The target is prefoldin subunit 1 from Plectus sambesii. Its binding site is formed by helical stretches near the two ends of the chain and mixes hydrophobic, polar and charged side chains.

Target sequence: MSAAAAAEGVDMQLKKAFQDLQVQMIETKQRLRQGELISDAQKSQIRVAEITKQELLTLPETTPTYQAVGRMFVRRSVTESVSAQDKRMSVAQEKIASIQKHREYLEKSMKDAEGNLRDMVQSRQAR

The binder is a nanobody (VHH) with this starting sequence: QVQLQESGGGLVQPGGSLRLSCAASGTIVKDNIMGWYRQAPGKERELVASIFPGGVTLYAESVEGRFTISRDNVKNTLYLQMNSLKPEDTAMYYCRDLFGPSWGQGTQVTVSS

The two are predicted to dock like this:
């Protein structure tokens, strides 16, 4: 095998590595975008729960309220329904926080991985 | 959920060899850019070897020629063959999906006389 053919083999390997890196970067950015969409949906659920809670607080305590559970409705007191909205808001906020923490890890991982791989590729090319 | 289990570390004399293994679940080794990092006491973690989905391997200059990264796609396992070990290779070794968020517990490699 000629020296030119060996050099072309190394160049092909580096080209494949850059292609794989590009694919992984695109996939990671897509995961970040999906997290943002889920986080926005959670924020919307918090706003709905807040509005629902305020409406419930205007009702007499004796007012029957009903919650859908599968195909059935379960009667709840005004107090229980308000507590359910507080729980919904708390769960959604925890999910938003979890998504933000995961986003921070992915952004850092992406930056670190890209830098490290570029350094390794440049070292190999200098040979 | 991604889980990575490193093993194969130990105490070895300079010039010796060790083979590290990383059993993966929740991710597919052949589909991701996988790598081995190490962290010596008082130092930052550094990437020493990586293998790409297309099979390309890359190494840090300090280990090239001595370390070989490989994978078994049937067992979904990543390997690091370490030859001609030096005291400066002493570190905790971690396998990782380079774009993943999690780290395993690592496996200790100690090279000393």
């Amino acid at each position: 095998m000629s020296a030119a053919a060996a050099a072309e083999g190394v160049d092909m390997q580096l080209k494949k590595a850059f292609q794989d890196l590009q694919v992984q970067m695109i996939e990671t950015k897509q995961r970040l975008r999906q997290g943002e969409l889920i986080s926005d949906a959670q924020k919307s659920q918090i706003r709905v729960a807040e509005i629902t809670k305020q409406e419930l607080l205007t009702l007499p305590e004796t007012t029957p309220t009903y919650q859908a559970v599968g195909r059935m409705f379960v009667r709840r007191s005004v107090t229980e329904s308000v507590s359910a909205q507080d729980k919904r808001m708390s769960v959604a906020q925890e999910k938003i926080a979890s998504i933000q923490k995961h986003r921070e890890y992915l952004e850092k991982s992406m930056k670190d991985a890209e830098g490290n791989l570029r350094d390794m590729v440049q070292s190999r090319q200098a040979r | 959920q991604v889980q990575l289990q490193e093993s194969g570390g130990g105490l070895v004399q300079p010039g010796g060899s060790l083979r590290l293994s990383c059993a993966a679940s929740g991710t597919i080794v052949k589909d991701n850019i996988m790598g081995w990092y190490r962290q010596a006491p008082g130092k930052e973690r550094e990437l020493v070897a990586s293998i790409f989905p297309g099979g390309v391997t890359l190494y840090a200059e300090s280990v090239e020629g001595r370390f070989t990264i490989s994978r078994d796609n049937v067992k979904n396992t990543l390997y690091l063959q370490m030859n001609s070990l030096k005291p400066e290779d002493t570190a905790m070794y971690y396998c990782r999906d380079l774009f993943g968020p999690s780290w395993g517990q690592g496996t200790q490699v100690t090279v000393s006389s």

All structures and outcomes here are computational predictions, and none has been confirmed by experiment. Residues are numbered sequentially along each chain, not by an antibody scheme.

At the start, binder Ile33 (CDR1), Phe52 (CDR2), Leu98 and Phe99 (both CDR3) cover a patch that includes target Ala17, Leu21, Ala113 and Leu117. Each step modifies the baseline, the best design so far, and is compared with it.

## Step 1: Val56→Phe

Val56→Phe in CDR2 is predicted to weaken binding greatly. The valine rests against target Gln13 and Ala17, whereas the phenylalanine variant cannot be placed reliably on the target. An aromatic ring may be too bulky for this spot, and valine stays.

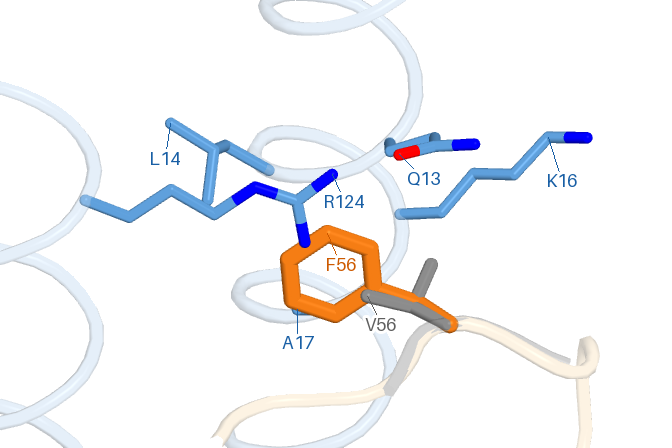
Val56→Phe overlaid on the baseline pose, with the old side chain gray, the new one orange and target residues, including Gln13 and Ala17, blue. Only one of the repeated predictions is pictured each time, with dashes for its possible hydrogen bonds; the text follows the consensus of the predictions, so the two can differ.

## Step 2: Ile33→His/Val56→Leu

Ile33→His/Val56→Leu, spanning CDR1 and CDR2, ranks far worse and is discarded. Binder Ile33 normally contacts target Leu21, Gln24 and Leu117, but the variant has no dependable pose. Polar histidine may suit those leucines poorly, or leucine at binder position 56 may fit badly beside target Gln13 and Ala17. The two effects cannot be separated.

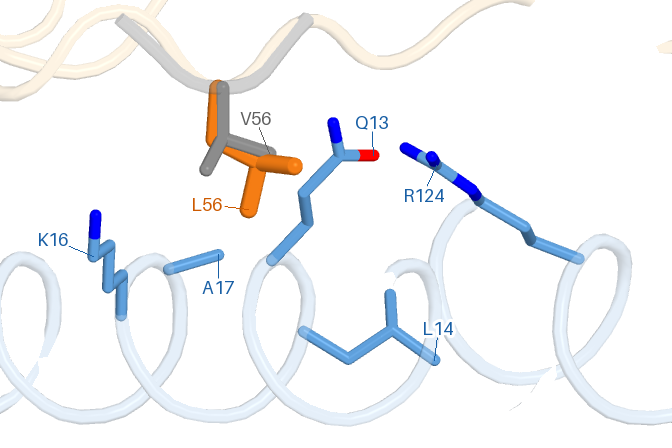
Val56→Leu overlaid on the baseline pose near target Gln13, Leu14 and Ala17.

## Step 3: Tyr59→Trp/Leu98→Asn

Tyr59→Trp/Leu98→Asn is predicted to be severely damaging. In the baseline, CDR2 Tyr59 only grazes target Met120, while CDR3 Leu98 lies against target Ala113 and Leu117. The variant's placement is uncertain. Putting an amide on a nonpolar patch is a plausible cause, although the larger tryptophan could also contribute. Neither substitution is kept.

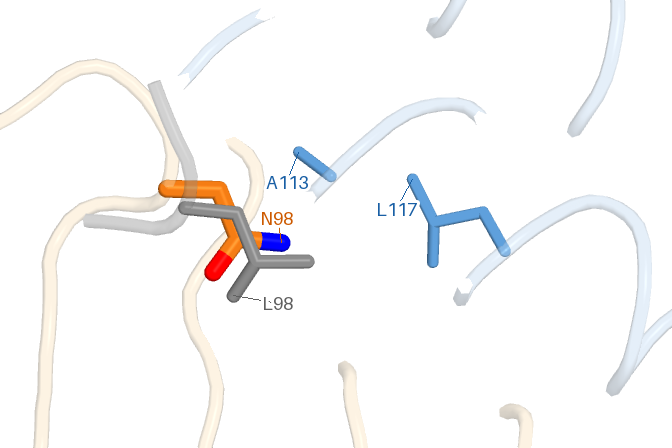
Leu98→Asn superimposed on the baseline pose beside target Ala113 and Leu117.

## Step 4: Phe52→Thr

With Phe52→Thr in CDR2, the modelled interface deteriorates sharply. The phenylalanine ring spans target Ala17 and Leu117, one from each helical stretch, and without it no convincing pose emerges. Threonine is probably too short and polar to cover both, and the baseline stands.

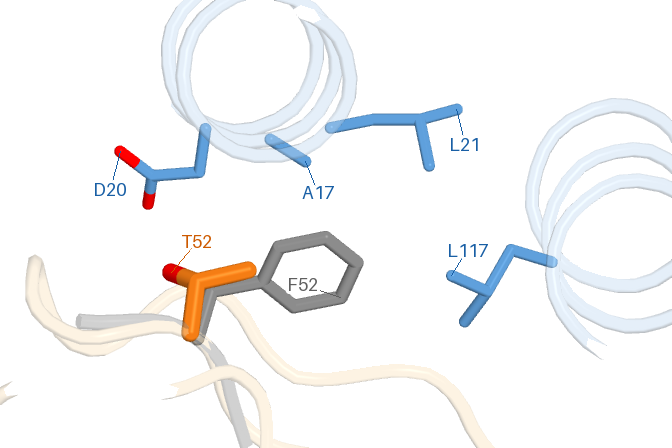
Phe52→Thr overlaid on the baseline pose among target Ala17, Asp20, Leu21 and Leu117.

## Step 5: Asn32→Arg

Asn32→Arg in CDR1 is predicted to strengthen binding. Asparagine makes only marginal contact with target Gln24, whereas arginine forms a salt bridge with target Glu27. Its length and positive charge appear to bring this acidic residue within reach. Arg32 enters the baseline.

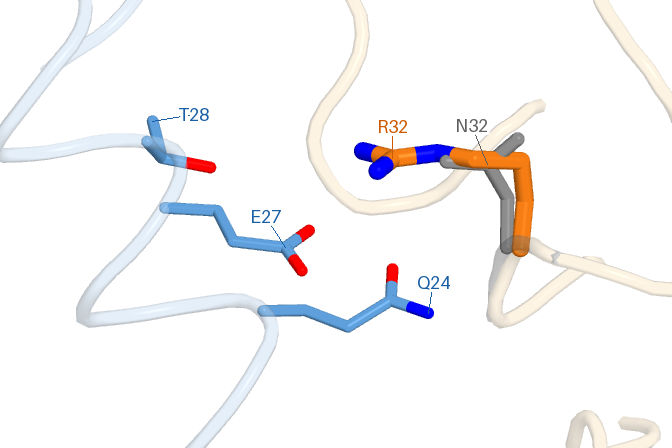
Asn32→Arg with target Gln24, Glu27 and Thr28.

## Step 6: Arg32→Ser

Arg32→Ser is predicted to be very harmful. The baseline's salt bridge to target Glu27 cannot be made by a short, neutral serine, and the variant lacks a reliable pose. This supports a role for the charge pair, and arginine is retained.

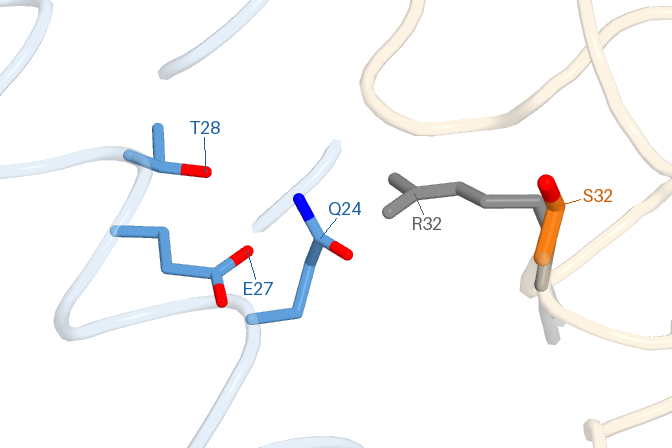
Arg32→Ser beside target Gln24, Glu27 and Thr28.

## Step 7: Pro101→Asp

The modelled interface improves with Pro101→Asp in CDR3. Like proline, aspartate sits against target His102 and makes a backbone hydrogen bond with target Tyr105, but it adds a salt bridge to target Arg31. Binder Phe99 also gains a backbone hydrogen bond with that arginine. The complementary charge may be responsible, perhaps aided by a less constrained loop. Asp101 is carried forward.

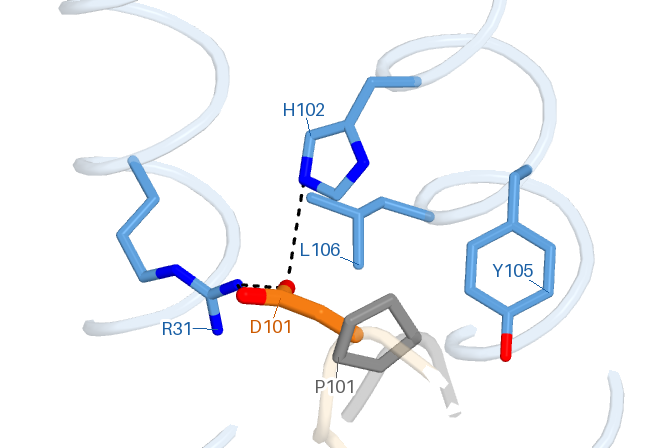
Pro101→Asp with target Arg31, His102, Tyr105 and Leu106.

## Step 8: Ser50→His

Ser50→His in CDR2 ranks far worse than the baseline. Serine scarcely reaches target Leu117 and Met120, and the histidine variant has no well-defined placement. A light contact need not mean spare room: the ring may crowd the interface or neighbouring binder residues. Serine remains.

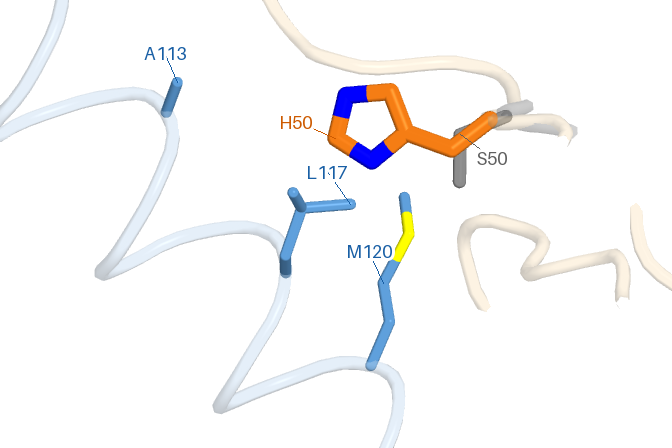
Ser50→His superimposed on the baseline pose near target Ala113, Leu117 and Met120.

## Step 9: Val56→Ile

Val56→Ile is predicted to be tolerated, ranking about level with the baseline. Isoleucine keeps the contact with target Gln13 and exchanges target Ala17 for Leu14. It shares valine's β-branched shape, which may explain why it is accommodated where phenylalanine is not. With no clear gain, valine is kept.

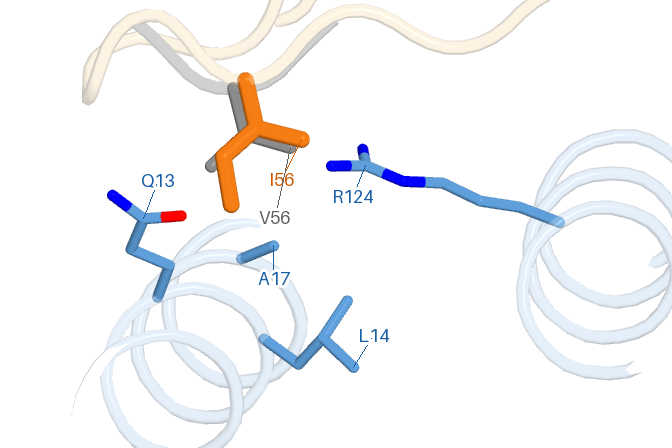
Val56→Ile with target Gln13, Leu14, Ala17 and Arg124.

## Step 10: Asp101→Glu

Asp101→Glu leaves predicted binding essentially unchanged. Glutamate preserves the salt bridge to target Arg31 and the contacts with target His102 and Tyr105, adding a hydrogen bond to that histidine and packing against target Leu106. The extra contacts bring no evident benefit, possibly because a longer side chain costs more to hold in place. Aspartate stays.

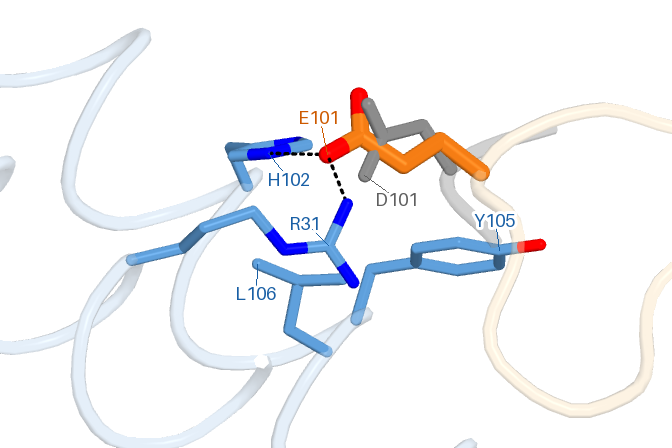
Asp101→Glu among target Arg31, His102, Tyr105 and Leu106.

## Step 11: Arg32→Asn

The reversion Arg32→Asn is predicted to weaken binding greatly. Arginine here lies along target Gln24 and pairs with target Glu27, while the asparagine variant cannot be positioned with confidence. Loss of the charge pair is again a likely factor, though it does not fully explain the result, since the starting design finds a pose with asparagine. The baseline keeps Arg32.

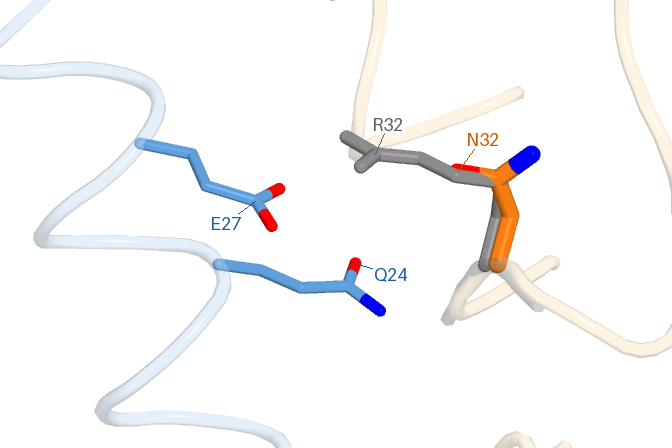
Arg32→Asn overlaid on the baseline pose beside target Gln24 and Glu27.

## Step 12: Phe52→Tyr/Gly54→Ser

Phe52→Tyr/Gly54→Ser in CDR2 is predicted to be advantageous. Tyrosine maintains the ring's contacts with target Ala17 and Leu117. Where glycine only brushes target Asp20, serine makes a backbone hydrogen bond with it and also meets target Lys16.

The pose shifts as well. Binder framework Tyr37 gains a hydrogen bond to target Tyr105, and binder Val56 and Leu58 reach target Leu14 and Leu117, respectively. Binder Leu47 leaves target Asn116 and Met120, and binder Thr57 loses its backbone hydrogen bond with target Arg124. The benefit may come from this wider rearrangement and cannot be assigned to either substitution alone. Both join the baseline.

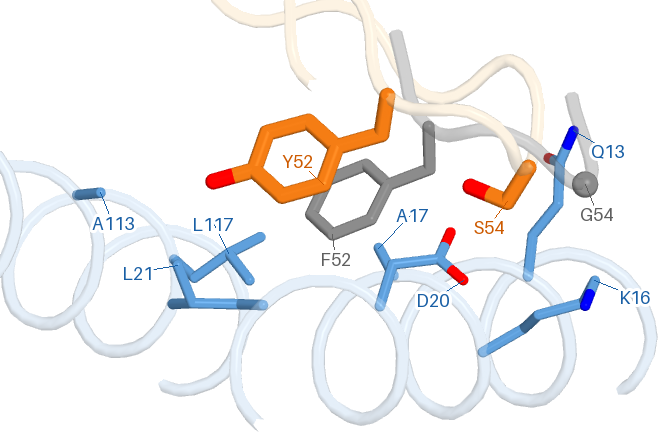
Phe52→Tyr/Gly54→Ser with target residues including Lys16, Ala17, Asp20 and Leu117.

## Step 13: Phe99→Thr

Phe99→Thr in CDR3 makes the modelled interface deteriorate severely. Phenylalanine nestles among target Leu21, Gln24, Met25, Thr28, Ser109 and Met110 and has a backbone hydrogen bond with target Arg31. Threonine manages only a contact with target Gln24 and a backbone hydrogen bond with target Thr28.

Elsewhere some contacts form and others break, including the bond from binder Tyr37 to target Tyr105, which is lost. The gains apparently cannot replace a large ring filling the space between the helices, and the substitution is rejected.

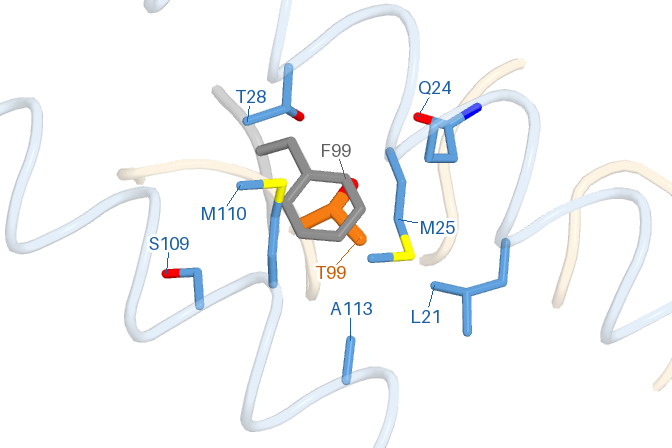
Phe99→Thr among target residues including Leu21, Gln24, Met25, Thr28 and Met110.

## Step 14: Asp101→Pro

The reversion Asp101→Pro is predicted to be harmless, with little change in rank. Aspartate's salt bridge to target Arg31 and hydrogen bond to target His102 give way to a glancing contact with that histidine. The contacts do not explain why this costs so little; the advantage seen in step 7 may depend on the earlier pose. The baseline retains Asp101.

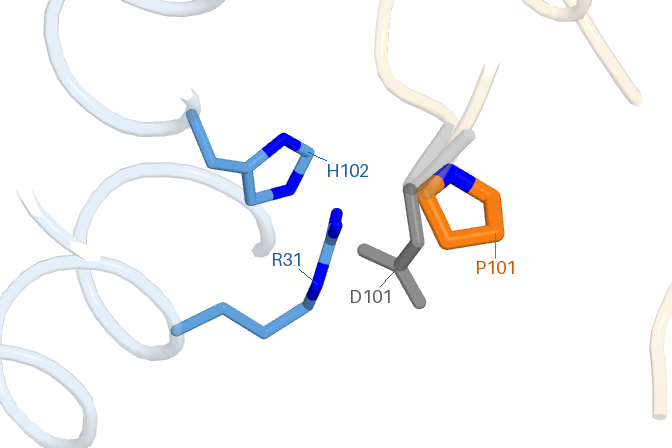
Asp101→Pro beside target Arg31 and His102.

## Step 15: Tyr52→Trp/Leu98→Gly

Tyr52→Trp/Leu98→Gly ranks worse and is not adopted. In a different pose, tryptophan still covers target Ala17 and Leu117, extends to target Asp20 and Ala113, and hydrogen-bonds to target Asn116. Glycine lacks the backbone hydrogen bonds that binder Leu98 makes with target Tyr105 and Ser109, and merely skims target Asp112. A looser CDR3 may outweigh the added CDR2 contacts, or the larger ring may itself displace the binder.

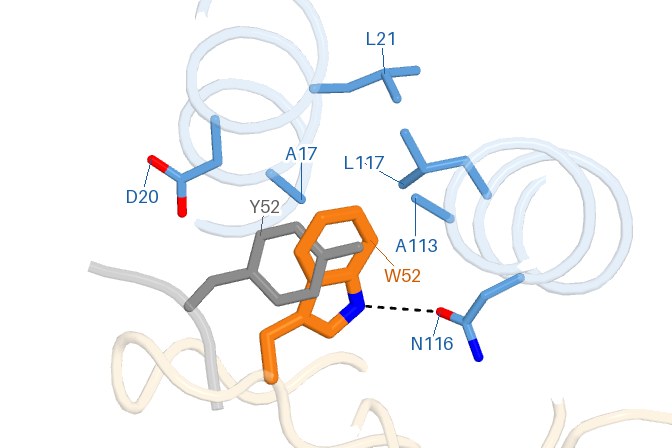
Tyr52→Trp with target residues including Ala17, Asp20, Asn116 and Leu117.

## Step 16: Tyr52→Ala/Ser54→Tyr

Tyr52→Ala/Ser54→Tyr is predicted to be highly damaging. Alanine removes the ring that covers target Ala17 and Leu117, tyrosine adds bulk where serine meets target Lys16 and Asp20, and no trustworthy pose results. Step 4 suggests that losing the ring could be enough, but crowding at binder position 54 is also possible. The baseline is unchanged.

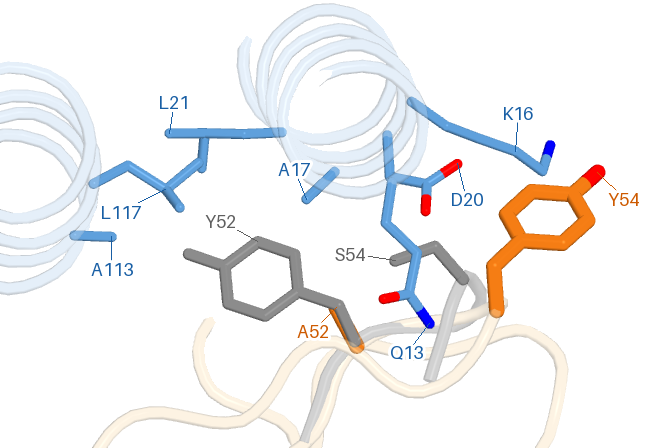
Tyr52→Ala/Ser54→Tyr overlaid on the baseline pose near target Lys16, Ala17, Asp20 and Leu117.

## The resulting design

The best design is that of step 12, carrying Asn32→Arg/Phe52→Tyr/Gly54→Ser/Pro101→Asp. It ranks far better than the start, and its interface is predicted with moderate confidence.

Final sequence: QVQLQESGGGLVQPGGSLRLSCAASGTIVKDRIMGWYRQAPGKERELVASIYPSGVTLYAESVEGRFTISRDNVKNTLYLQMNSLKPEDTAMYYCRDLFGDSWGQGTQVTVSS

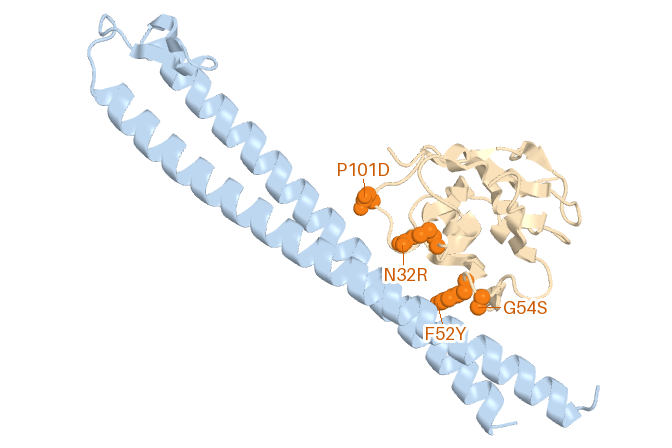
The final complex, with the target pale blue, the binder pale orange and side chains that differ from the start as orange spheres.

For this target, the predictions favor two aromatic anchors on the binder: Phe99 among target Leu21, Met25 and Met110, and tyrosine or phenylalanine at position 52 across target Ala17 and Leu117. They also favor binder Arg32 opposite target Glu27. An acidic residue at binder position 101 pairs with target Arg31, although proline does about as well in the final design.

Around these, the favored binder has valine or isoleucine at position 56 and small residues at 50 and 54. It also keeps Ile33 and Leu98, though these two, like position 54, are varied only in paired substitutions. The predictions argue against shrinking either aromatic anchor, replacing binder Arg32 with a shorter neutral residue, or introducing rings at binder positions 50 and 56.